The target was a DUF4738 domain-containing protein from Cytophagales.

Target sequence: MKNTFLLLFALGLLTACGGNSEKKQDATVQSTTTTTDSTAAPAPKPKNCQSVIDADKLGKADVYQESGKSLKVTLTLDQDTSSTQASTGCYFDNAITVLATKKSGSQQFKRTLLKDDLLYFTKSDDAIKQSILQKVIYKPTFNGQRYITLTMHLLNPDSKKTMDYTLFMNYFGEIVKVK

Starting minibinder sequence: QSELMRRLIEFYRRLARLARERGVEERFRRRLGWTEDDLSEYMSEEFIRSYIRQLEHAYFFFFPENGGEKRRRRQ

This is the structural model for those sequences.
């Protein structure tokens, strides 16, 4: 029973490298002629991508005190090296680094999250894939809850529509729930 | 060492090796935020299980052609 989970992951890994009768190639496009995994990405040189976030808002550390445990939570939003291709152009993805430190100053955990971290919990929702992480907001923890609560604001750069997802992280840095 | 800790270590090592083969080891390490060296005999079972789930999520993220809802990658 539990071995089924492990087997599933192992099997998935092996078949990703191997082709079935249709495809047998990898994510990288430079070894192209044999690629079965042409992931529909545009050219592998996304040099002319633009940012949906003003540069003065990137790299700033915002610090909060987590009320459910004596932790300092530091959020830093940075531009990532990956990008999302939309109808109106190429847009850089953004990443949020969540650093939790104890009163002693030692690290409790450190995680770097992208919009893609929502996909596991939302069954790979295409709306998320088409959007750019624009902002992350720390939400104070209510009494009795033992989570760090963050809201990701996503922007669809074509429609300009925004979507919000709330992540609940335990004190080990694991996302346990998204709604 | 418990059986659960052994399972965690084996799972981590397997994913780290796969990430290295795919040329994404640095991104894998950065996103995960911990390595085998952060593991301790003092970790509770709850802590170990949380780390295992974190590896499962990283696997889904770094190898999307194999995980989640994606059909087998075929065109």
């Amino acid at each position: 029973m539990k071995n089924t989970f492990l087997l599933l992951f192992a099997l998935g890994l092996l078949t990703a490298c191997g082709g079935n009768s249709e495809k047998k190639q990898d994510a990288t496009v430079q070894s192209t002629t044999t690629t079965t995994d042409s992931t529909a990405a545009p050219a592998p040189k996304p040099k002319n991508c633009q940012s949906v976030i003003d540069a003065d808002k990137l790299g700033k550390a915002d610090v909060y005190q987590e009320s459910g445990k004596s932790l300092k939570v530091t959020l830093t939003l940075d531009q990532d090296t990956s990008s999302t291709q939309a109808s109106t152009g190429c847009y850089f993805d953004n990443a949020i680094t969540v650093l939790a430190t104890k009163k002693s100053g030692s690290q409790q955990f450190k995680r770097t999250l992208l919009k893609d971290d929502l996909l596991y919990f939302t069954k790979s929702d295409d709306a998320i894939k088409q959007s750019i992480l624009q902002k992350v907001i720390y939400k104070p923890t209510f009494n009795g809850q033992r989570y760090i609560t963050l809201t990701m604001h996503l922007l669809n750069p074509d429609s300009k529509k925004t979507m919000d997802y709330t992540l609940f992280m335990n004190y080990f840095g694991e996302i346990v729930k998204v709604k | 060492q418990s059986e659960l800790m052994r399972r965690l270590i084996e799972f981590y090592r397997r994913l780290a090796r796969l990430a290295r083969e795919r040329g994404v080891e640095e991104r894998f390490r950065r996103r995960l935020g911990w390595t085998e060296d952060d593991l301790s005999e003092y970790m509770s079972e709850e802590f170990i299980r949380s780390y295992i789930r974190q590896l499962e999520h990283a696997y889904f993220f770094f190898f999307p052609e194999n995980g989640g809802e994606k059909r087998r990658r075929r065109q």

All structures and binding effects described here were predicted rather than measured, and may be mistaken.

## Mutant 1: Phe60Ile

In the starting binder, Phe60 on helix 3 packed against target Leu119 and Tyr120. Phe60Ile scored below this parent sequence and was not kept. The mutant could not be placed on the target with confidence, suggesting that a smaller, branched side chain was a poor substitute for the aromatic ring.

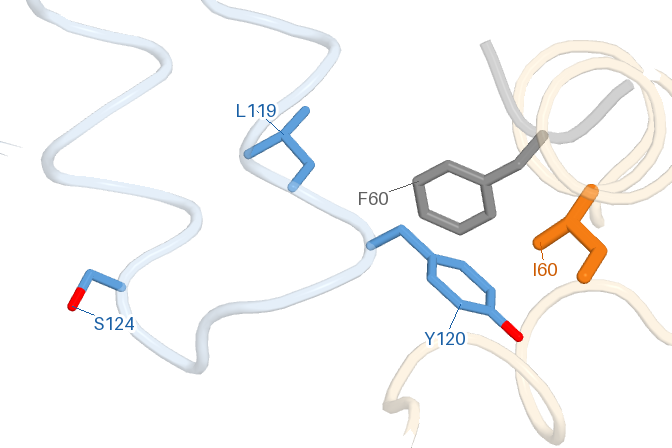
Phe60Ile beside target Leu119, Tyr120 and Ser124, with the old side chain in gray, the new one in orange and target residues in blue. Dashes in these pictures mark polar contacts in a single prediction; some don't hold up in repeat predictions, and the text doesn't count them.

## Mutant 2: Tyr42Asp

Tyr42Asp changed a binder loop residue that had no stable contact with the target. The result was a large predicted gain, and this mutant became the parent sequence. Asp42 made no stable contact either, but the binder shifted. Its Arg27 gained a hydrogen bond to target Thr81, its Arg30 and Arg31 bonded to the backbone of target Thr112, and its Phe61 left target Leu114. Binder Arg31 also no longer lay close to the like charge of target Arg111. The benefit was probably indirect, perhaps arising from how the loop positioned helix 2.

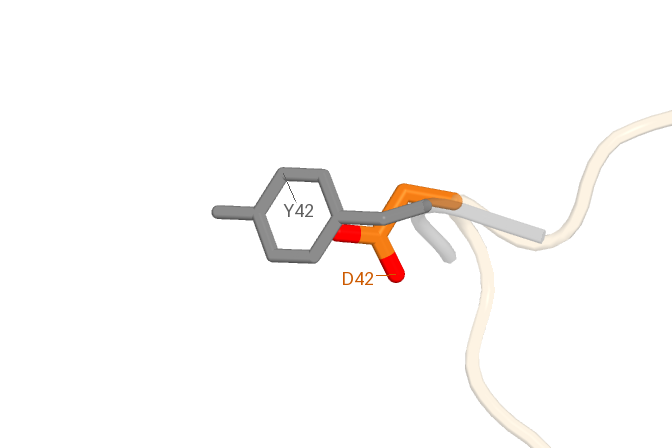
Tyr42Asp, with no target residue near enough to be drawn.

## Mutant 3: Phe47Met+Phe61His

On binder helix 3, Phe47 rested against target Phe172 and Phe61 against target Asp116. Phe47Met+Phe61His came out ahead in the prediction and was carried forward. Met47 still touched Phe172, while His61 packed against target Asp116 and Asp117 and hydrogen-bonded to the latter. In a shifted pose, binder Glu69 reached target Ser124 and Lys129, although binder Arg27 and Arg30 lost their new hydrogen bonds. Histidine may have suited the acidic pair better than phenylalanine, but neither mutation was tested alone.

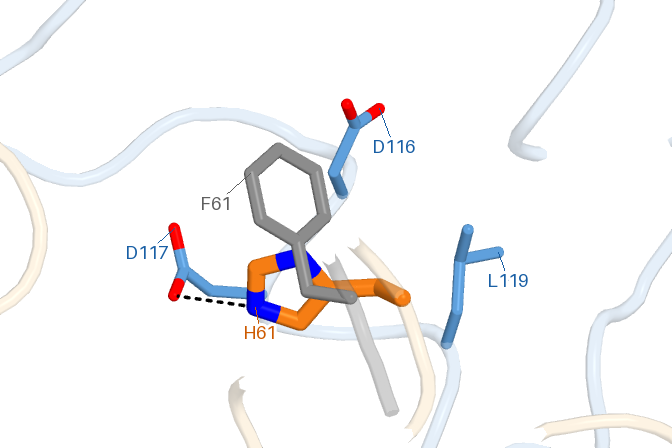
Phe61His beside target Asp116, Asp117 and Leu119.

## Mutant 4: Phe60Val+Arg72Val

Phe60Val+Arg72Val replaced the binder ring lying on target Leu119 and Tyr120, along with a loop arginine that had no steady partner. It scored far below the parent sequence. The pose moved, Val60 reached only Tyr120, and binder Arg31, His61 and Glu69 lost hydrogen bonds. Given the result with isoleucine, the short valine at position 60 was the likelier cause.

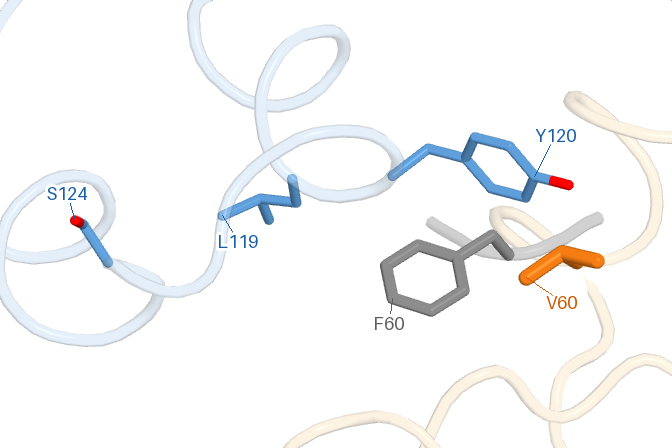
Phe60Val with target Leu119, Tyr120 and Ser124.

## Mutant 5: Ser50His+His57Trp

Binder Ser50, on helix 3, hydrogen-bonded to target Asn170 and Glu174 and touched Phe172, while His57 on the same helix lay against target Tyr120 and Phe121. Ser50His+His57Trp gave a large predicted loss and was discarded. No reliable pose emerged. Both replacements were bulkier and may have crowded closely fitted sites, but their effects could not be separated.

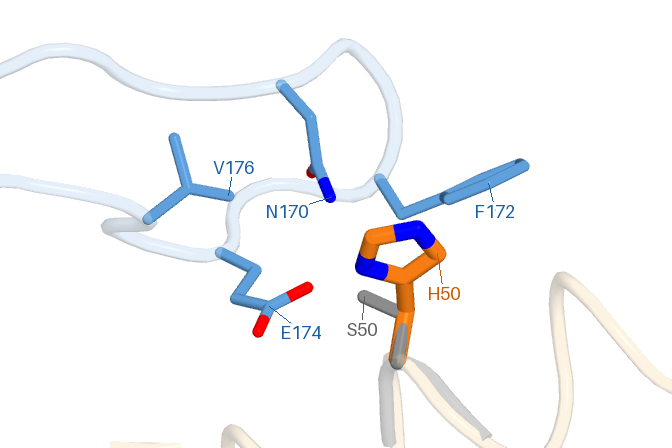
Ser50His, laid onto the parent's pose, with target Asn170, Phe172, Glu174 and Val176.

## Mutant 6: His61Leu+Arg71Phe

His61Leu+Arg71Phe removed the binder histidine that touched target Asp116 and hydrogen-bonded to Asp117, and a loop arginine with no lasting contact. The mutant scored above the parent sequence and took its place. Leu61 packed against both aspartates, and Phe71 made a backbone hydrogen bond to target Tyr120. As the pose shifted, binder His57 left target Phe121 and bonded to the side chain and backbone of Asp117, while binder Glu69 lost its partners. His57 may thus have taken over the polar role of His61, though the gain could not be assigned to either mutation.

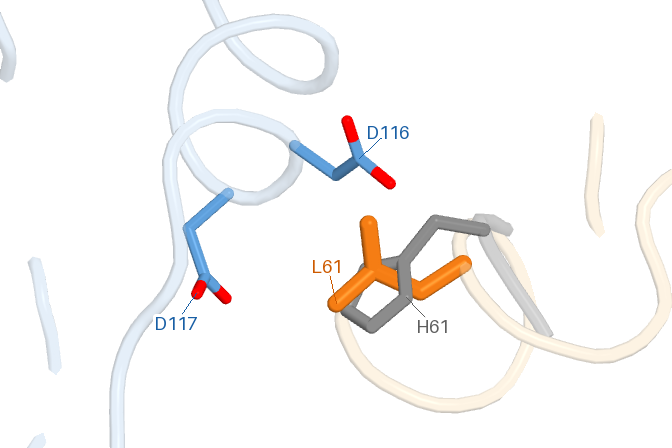
His61Leu beside target Asp116 and Asp117, with the previous binder laid onto the new pose.

## Mutant 7: Glu46Ala+Met47Val

Glu46 and Met47, neighbors on binder helix 3, both touched target Phe172. Glu46Ala+Met47Val came out about level in the prediction, so the parent sequence stayed. Val47 kept its contact with Phe172, but binder Ala46 and Ser50 no longer packed there, and the binder's tail gained contacts with target Phe121 and Lys123. Either long side chains were dispensable here or the tail made up for their loss.

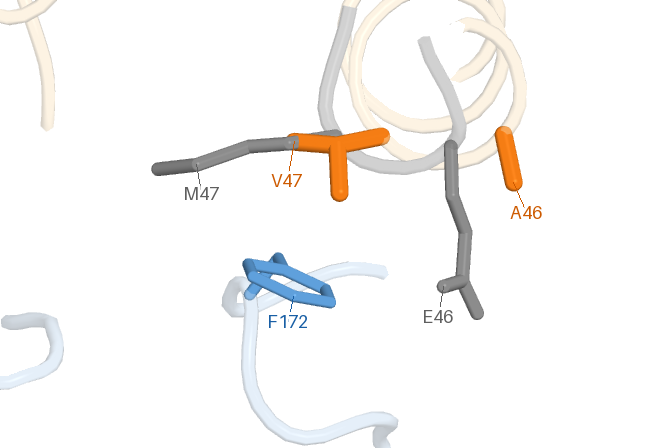
Glu46Ala+Met47Val with target Phe172.

## Mutant 8: Leu32Asp+Phe60Met

Leu32 on binder helix 2 made a backbone hydrogen bond to target Arg111, and binder Phe60 covered target Leu119 and Tyr120. Leu32Asp+Phe60Met came out behind in the prediction. Asp32 formed a salt bridge with Arg111 and Met60 kept both partners. Other hydrogen bonds appeared nearby, but binder Arg30 and Arg31 lost their packing against target Thr112 and Leu114, respectively. The new polar contacts apparently did not offset that lost packing, the missing ring, or both.

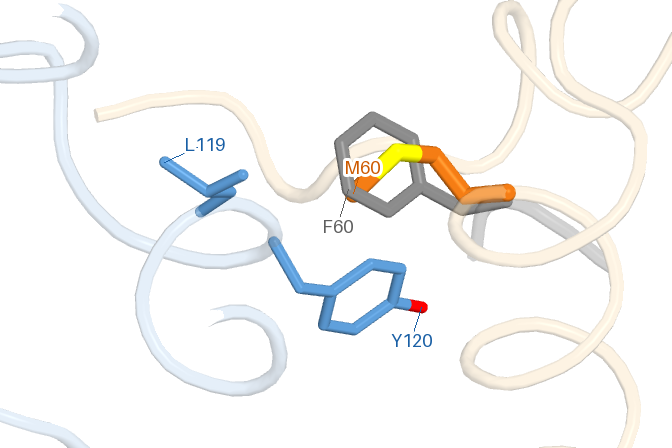
Phe60Met against target Leu119 and Tyr120.

## Mutant 9: Arg73Tyr+Arg74Gln

In the binder's tail, Arg73 packed against target Tyr120 and Phe121 and shared a backbone hydrogen bond with Tyr120, whereas Arg74 only grazed that region. Arg73Tyr+Arg74Gln left the prediction essentially unchanged and was not adopted. Tyr73 reproduced the arginine's contacts and Gln74 had no steady partner, which suggested that neither positive charge was needed.

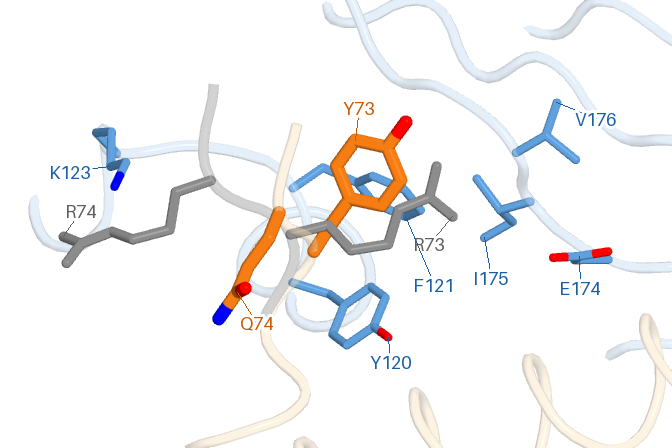
Arg73Tyr+Arg74Gln with target Tyr120, Phe121, Lys123 and Glu174 to Val176.

## Mutant 10: Leu61Glu+Phe71His

Binder Leu61 sat against target Asp116 and Asp117, and binder Phe71 made a backbone hydrogen bond to target Tyr120. With Leu61Glu+Phe71His, the design fell far behind in the prediction. Its position on the target became uncertain. Repulsion between Glu61 and the aspartates was a plausible cause, since uncharged residues had been accommodated there, although His71 may have contributed.

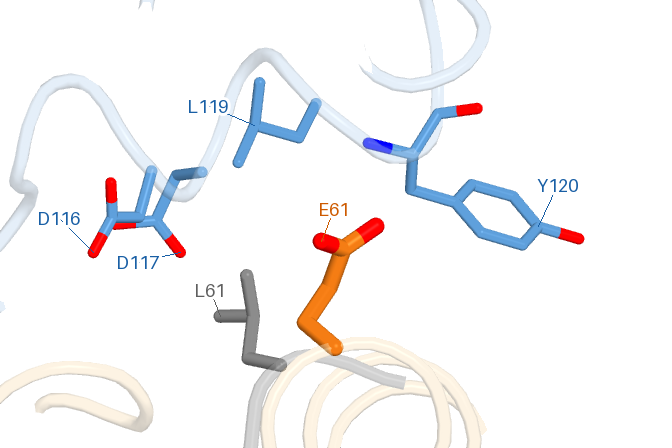
Leu61Glu with target Asp116, Asp117, Leu119 and Tyr120.

## Mutant 11: Ala58Phe

Ala58Phe enlarged a residue on binder helix 3 that had no consistent target contact. It scored about level with the parent sequence, which was retained. Phe58 packed against target Arg111, and binder Arg31 now used its own backbone to bond to that of target Thr112. There seemed to be room for a ring, but little benefit in adding one.

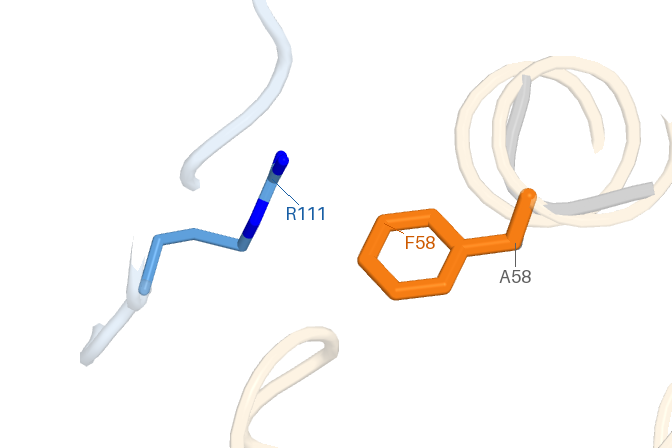
Ala58Phe beside target Arg111.

## Mutant 12: Leu32Lys+Arg73Val

Leu32Lys+Arg73Val altered two binder residues with backbone hydrogen bonds, Leu32 to target Arg111 and Arg73 to target Tyr120. A predicted loss followed, and neither mutation was kept. In the shifted pose, Lys32 only brushed target Lys110 and Arg111, Val73 had no stable contact, and binder His57, Phe71 and Arg72 lost hydrogen bonds. Lysine may have been repelled by the basic target residues, or the β-branched valine may have disturbed the tail's backbone.

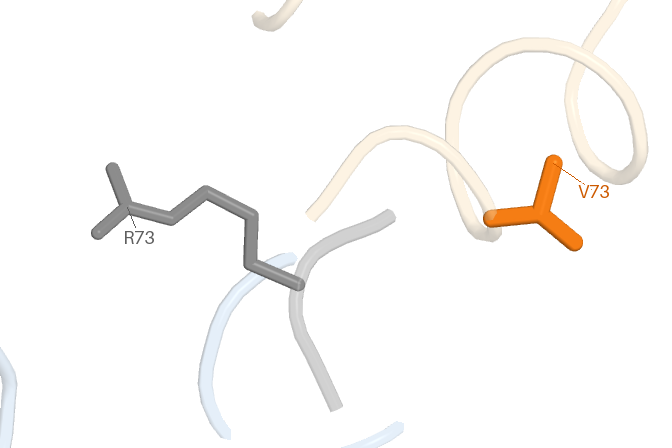
Arg73Val, with the parent binder laid onto the new pose and no target residue close enough to show.

## Mutant 13: Phe60Trp

Phe60Trp enlarged the binder ring that rested on target Leu119 and Tyr120. There was no clear predicted gain or loss, and the parent sequence stood. Trp60 kept both contacts, and binder Gln75 gained a backbone hydrogen bond with target Phe121, while binder His57 and Leu61 each lost a contact with target Asp117. Unlike isoleucine, a larger aromatic side chain appeared to be an adequate substitute.

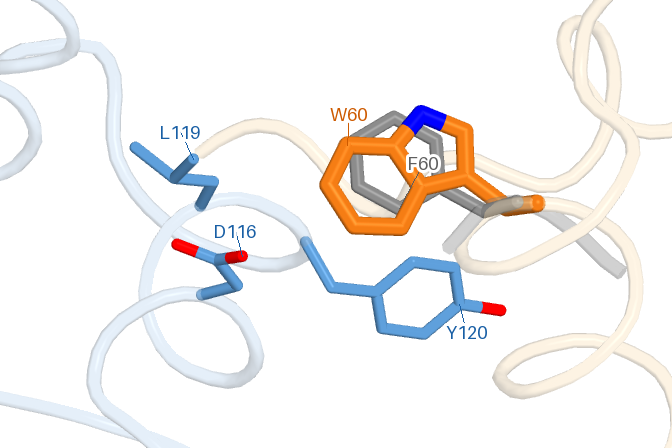
Phe60Trp with target Asp116, Leu119 and Tyr120.

## Mutant 14: Met47Glu+Phe60Tyr

Binder Met47 touched target Phe172, and binder Phe60 touched target Leu119 and Tyr120. Met47Glu+Phe60Tyr scored on a par with the parent sequence and was set aside. Both new residues preserved this packing, and binder Gln75 again bonded to the backbone of target Phe121. Position 47 seemed to tolerate even a charge, while tyrosine presumably supplied the flat surface favored at position 60.

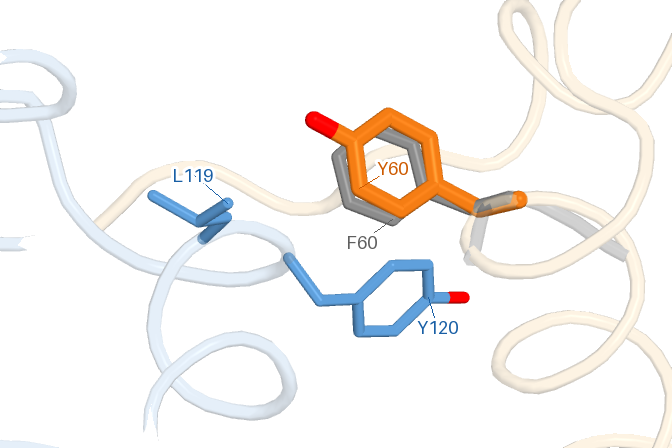
Phe60Tyr against target Leu119 and Tyr120.

## Mutant 15: Phe60Trp+Gln75Tyr

Phe60Trp+Gln75Tyr changed the ring over target Leu119 and Tyr120 together with the binder's last residue, which lightly touched target Phe121 and Lys123. The prediction stayed about the same, and the pair was not carried forward. Trp60 behaved as it had alone, and Tyr75 packed against Phe121. Since Phe60Trp was neutral by itself, this terminal contact probably added little.

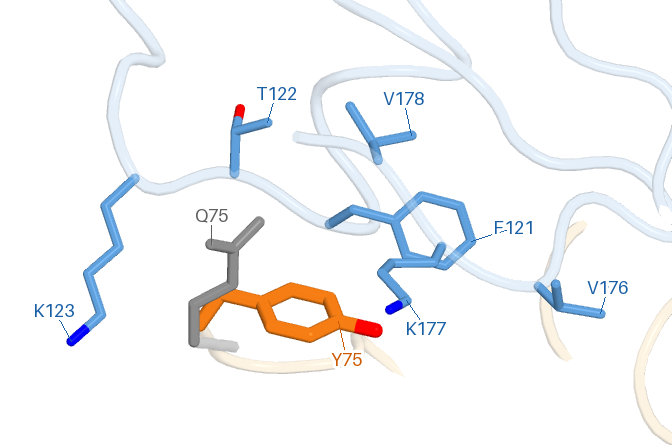
Gln75Tyr with target Phe121 to Lys123 and Val176 to Val178.

## Mutant 16: Glu56Met+Arg73Leu

Glu56 on binder helix 3 scarcely reached target Tyr120, whereas binder Arg73 bonded to its backbone and packed against it and Phe121. Glu56Met+Arg73Leu came out roughly even in the prediction and did not replace the parent sequence. Met56 remained peripheral, and Leu73 kept the arginine's contacts despite a shift in which binder His57 traded a hydrogen bond to target Asp117 for packing against Phe121. Leucine, like tyrosine, may have had the reach that valine lacked.

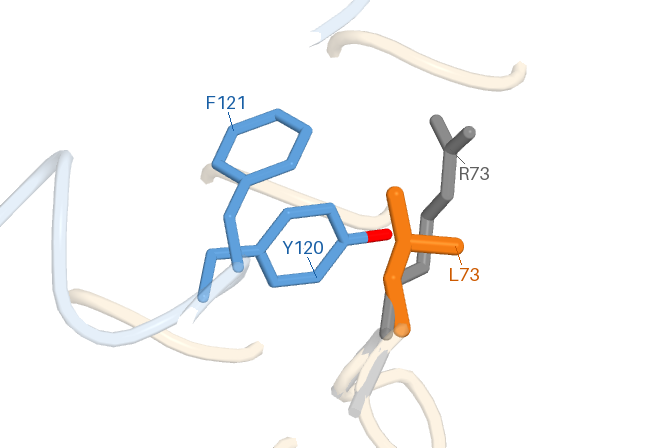
Arg73Leu beside target Tyr120 and Phe121, with the parent binder laid onto the new pose.

## Mutant 17: Gly33Tyr+Phe60Leu

Gly33, in a binder loop, lay at the fringe of target Lys110 and Arg111, while binder Phe60 spanned target Leu119 and Tyr120. Gly33Tyr+Phe60Leu scored far below the parent sequence. Tyr33 packed against both basic residues and hydrogen-bonded to the backbone of target Phe172, but Leu60 touched only Tyr120. The binder moved, its Gln54 lost a hydrogen bond to Phe172, and its Arg30 and Arg31 lost contacts with target Thr112. Both the added bulk at position 33 and the missing ring at position 60 could have contributed.

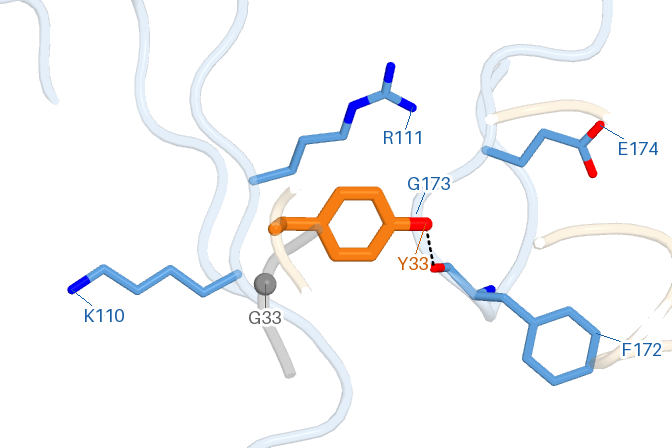
Gly33Tyr with target Lys110, Arg111 and Phe172 to Glu174.

## The final design and the target's preferences

The best design was mutant 6, which carried Tyr42Asp+Phe47Met+Phe61Leu+Arg71Phe relative to the starting sequence and scored far above it.

Final sequence: QSELMRRLIEFYRRLARLARERGVEERFRRRLGWTEDDLSEDMSEEMIRSYIRQLEHAYFLFFPENGGEKFRRRQ

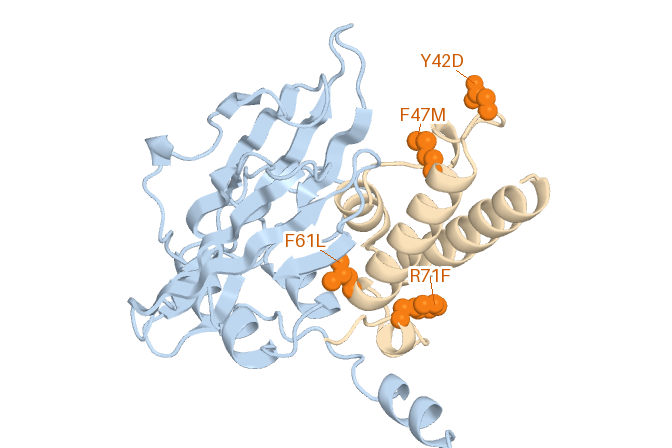
The final complex, with the target in pale blue, the binder in pale orange and the side chains that differ from the start as orange spheres.

The predictions favored an interface centered on binder helix 3. Their clearest preference was for an aromatic residue at position 60, against target Leu119 and Tyr120. Phenylalanine, tyrosine and tryptophan all served, whereas every mutant with an aliphatic residue there fell behind, although only isoleucine was tested alone. Facing target Asp116 and Asp117, the best design placed an uncharged Leu61 beside the hydrogen-bonding His57. The binder's small, polar Ser50, together with Arg53 and Gln54, engaged the target loop from Asn170 to Glu174, while positions 46 and 47 were more permissive.

On helix 2, binder Arg27 and Arg31 formed salt bridges with target Asp80 and Asp117, and the predictions favored aspartate at binder position 42 even without a direct contact. Binder residues 71 to 73 held the region around target Tyr120, largely through hydrogen bonds involving backbone atoms, with Arg72 adding a salt bridge to target Asp125. Position 73 accepted arginine, tyrosine or leucine.

On the weaker evidence of paired mutations, the predictions disfavored a charge at binder position 32, added bulk at 33, 50 or 57, an acid at 61 and valine at 73. Extra aromatic contacts at positions 58 and 75 brought no predicted gain in binding.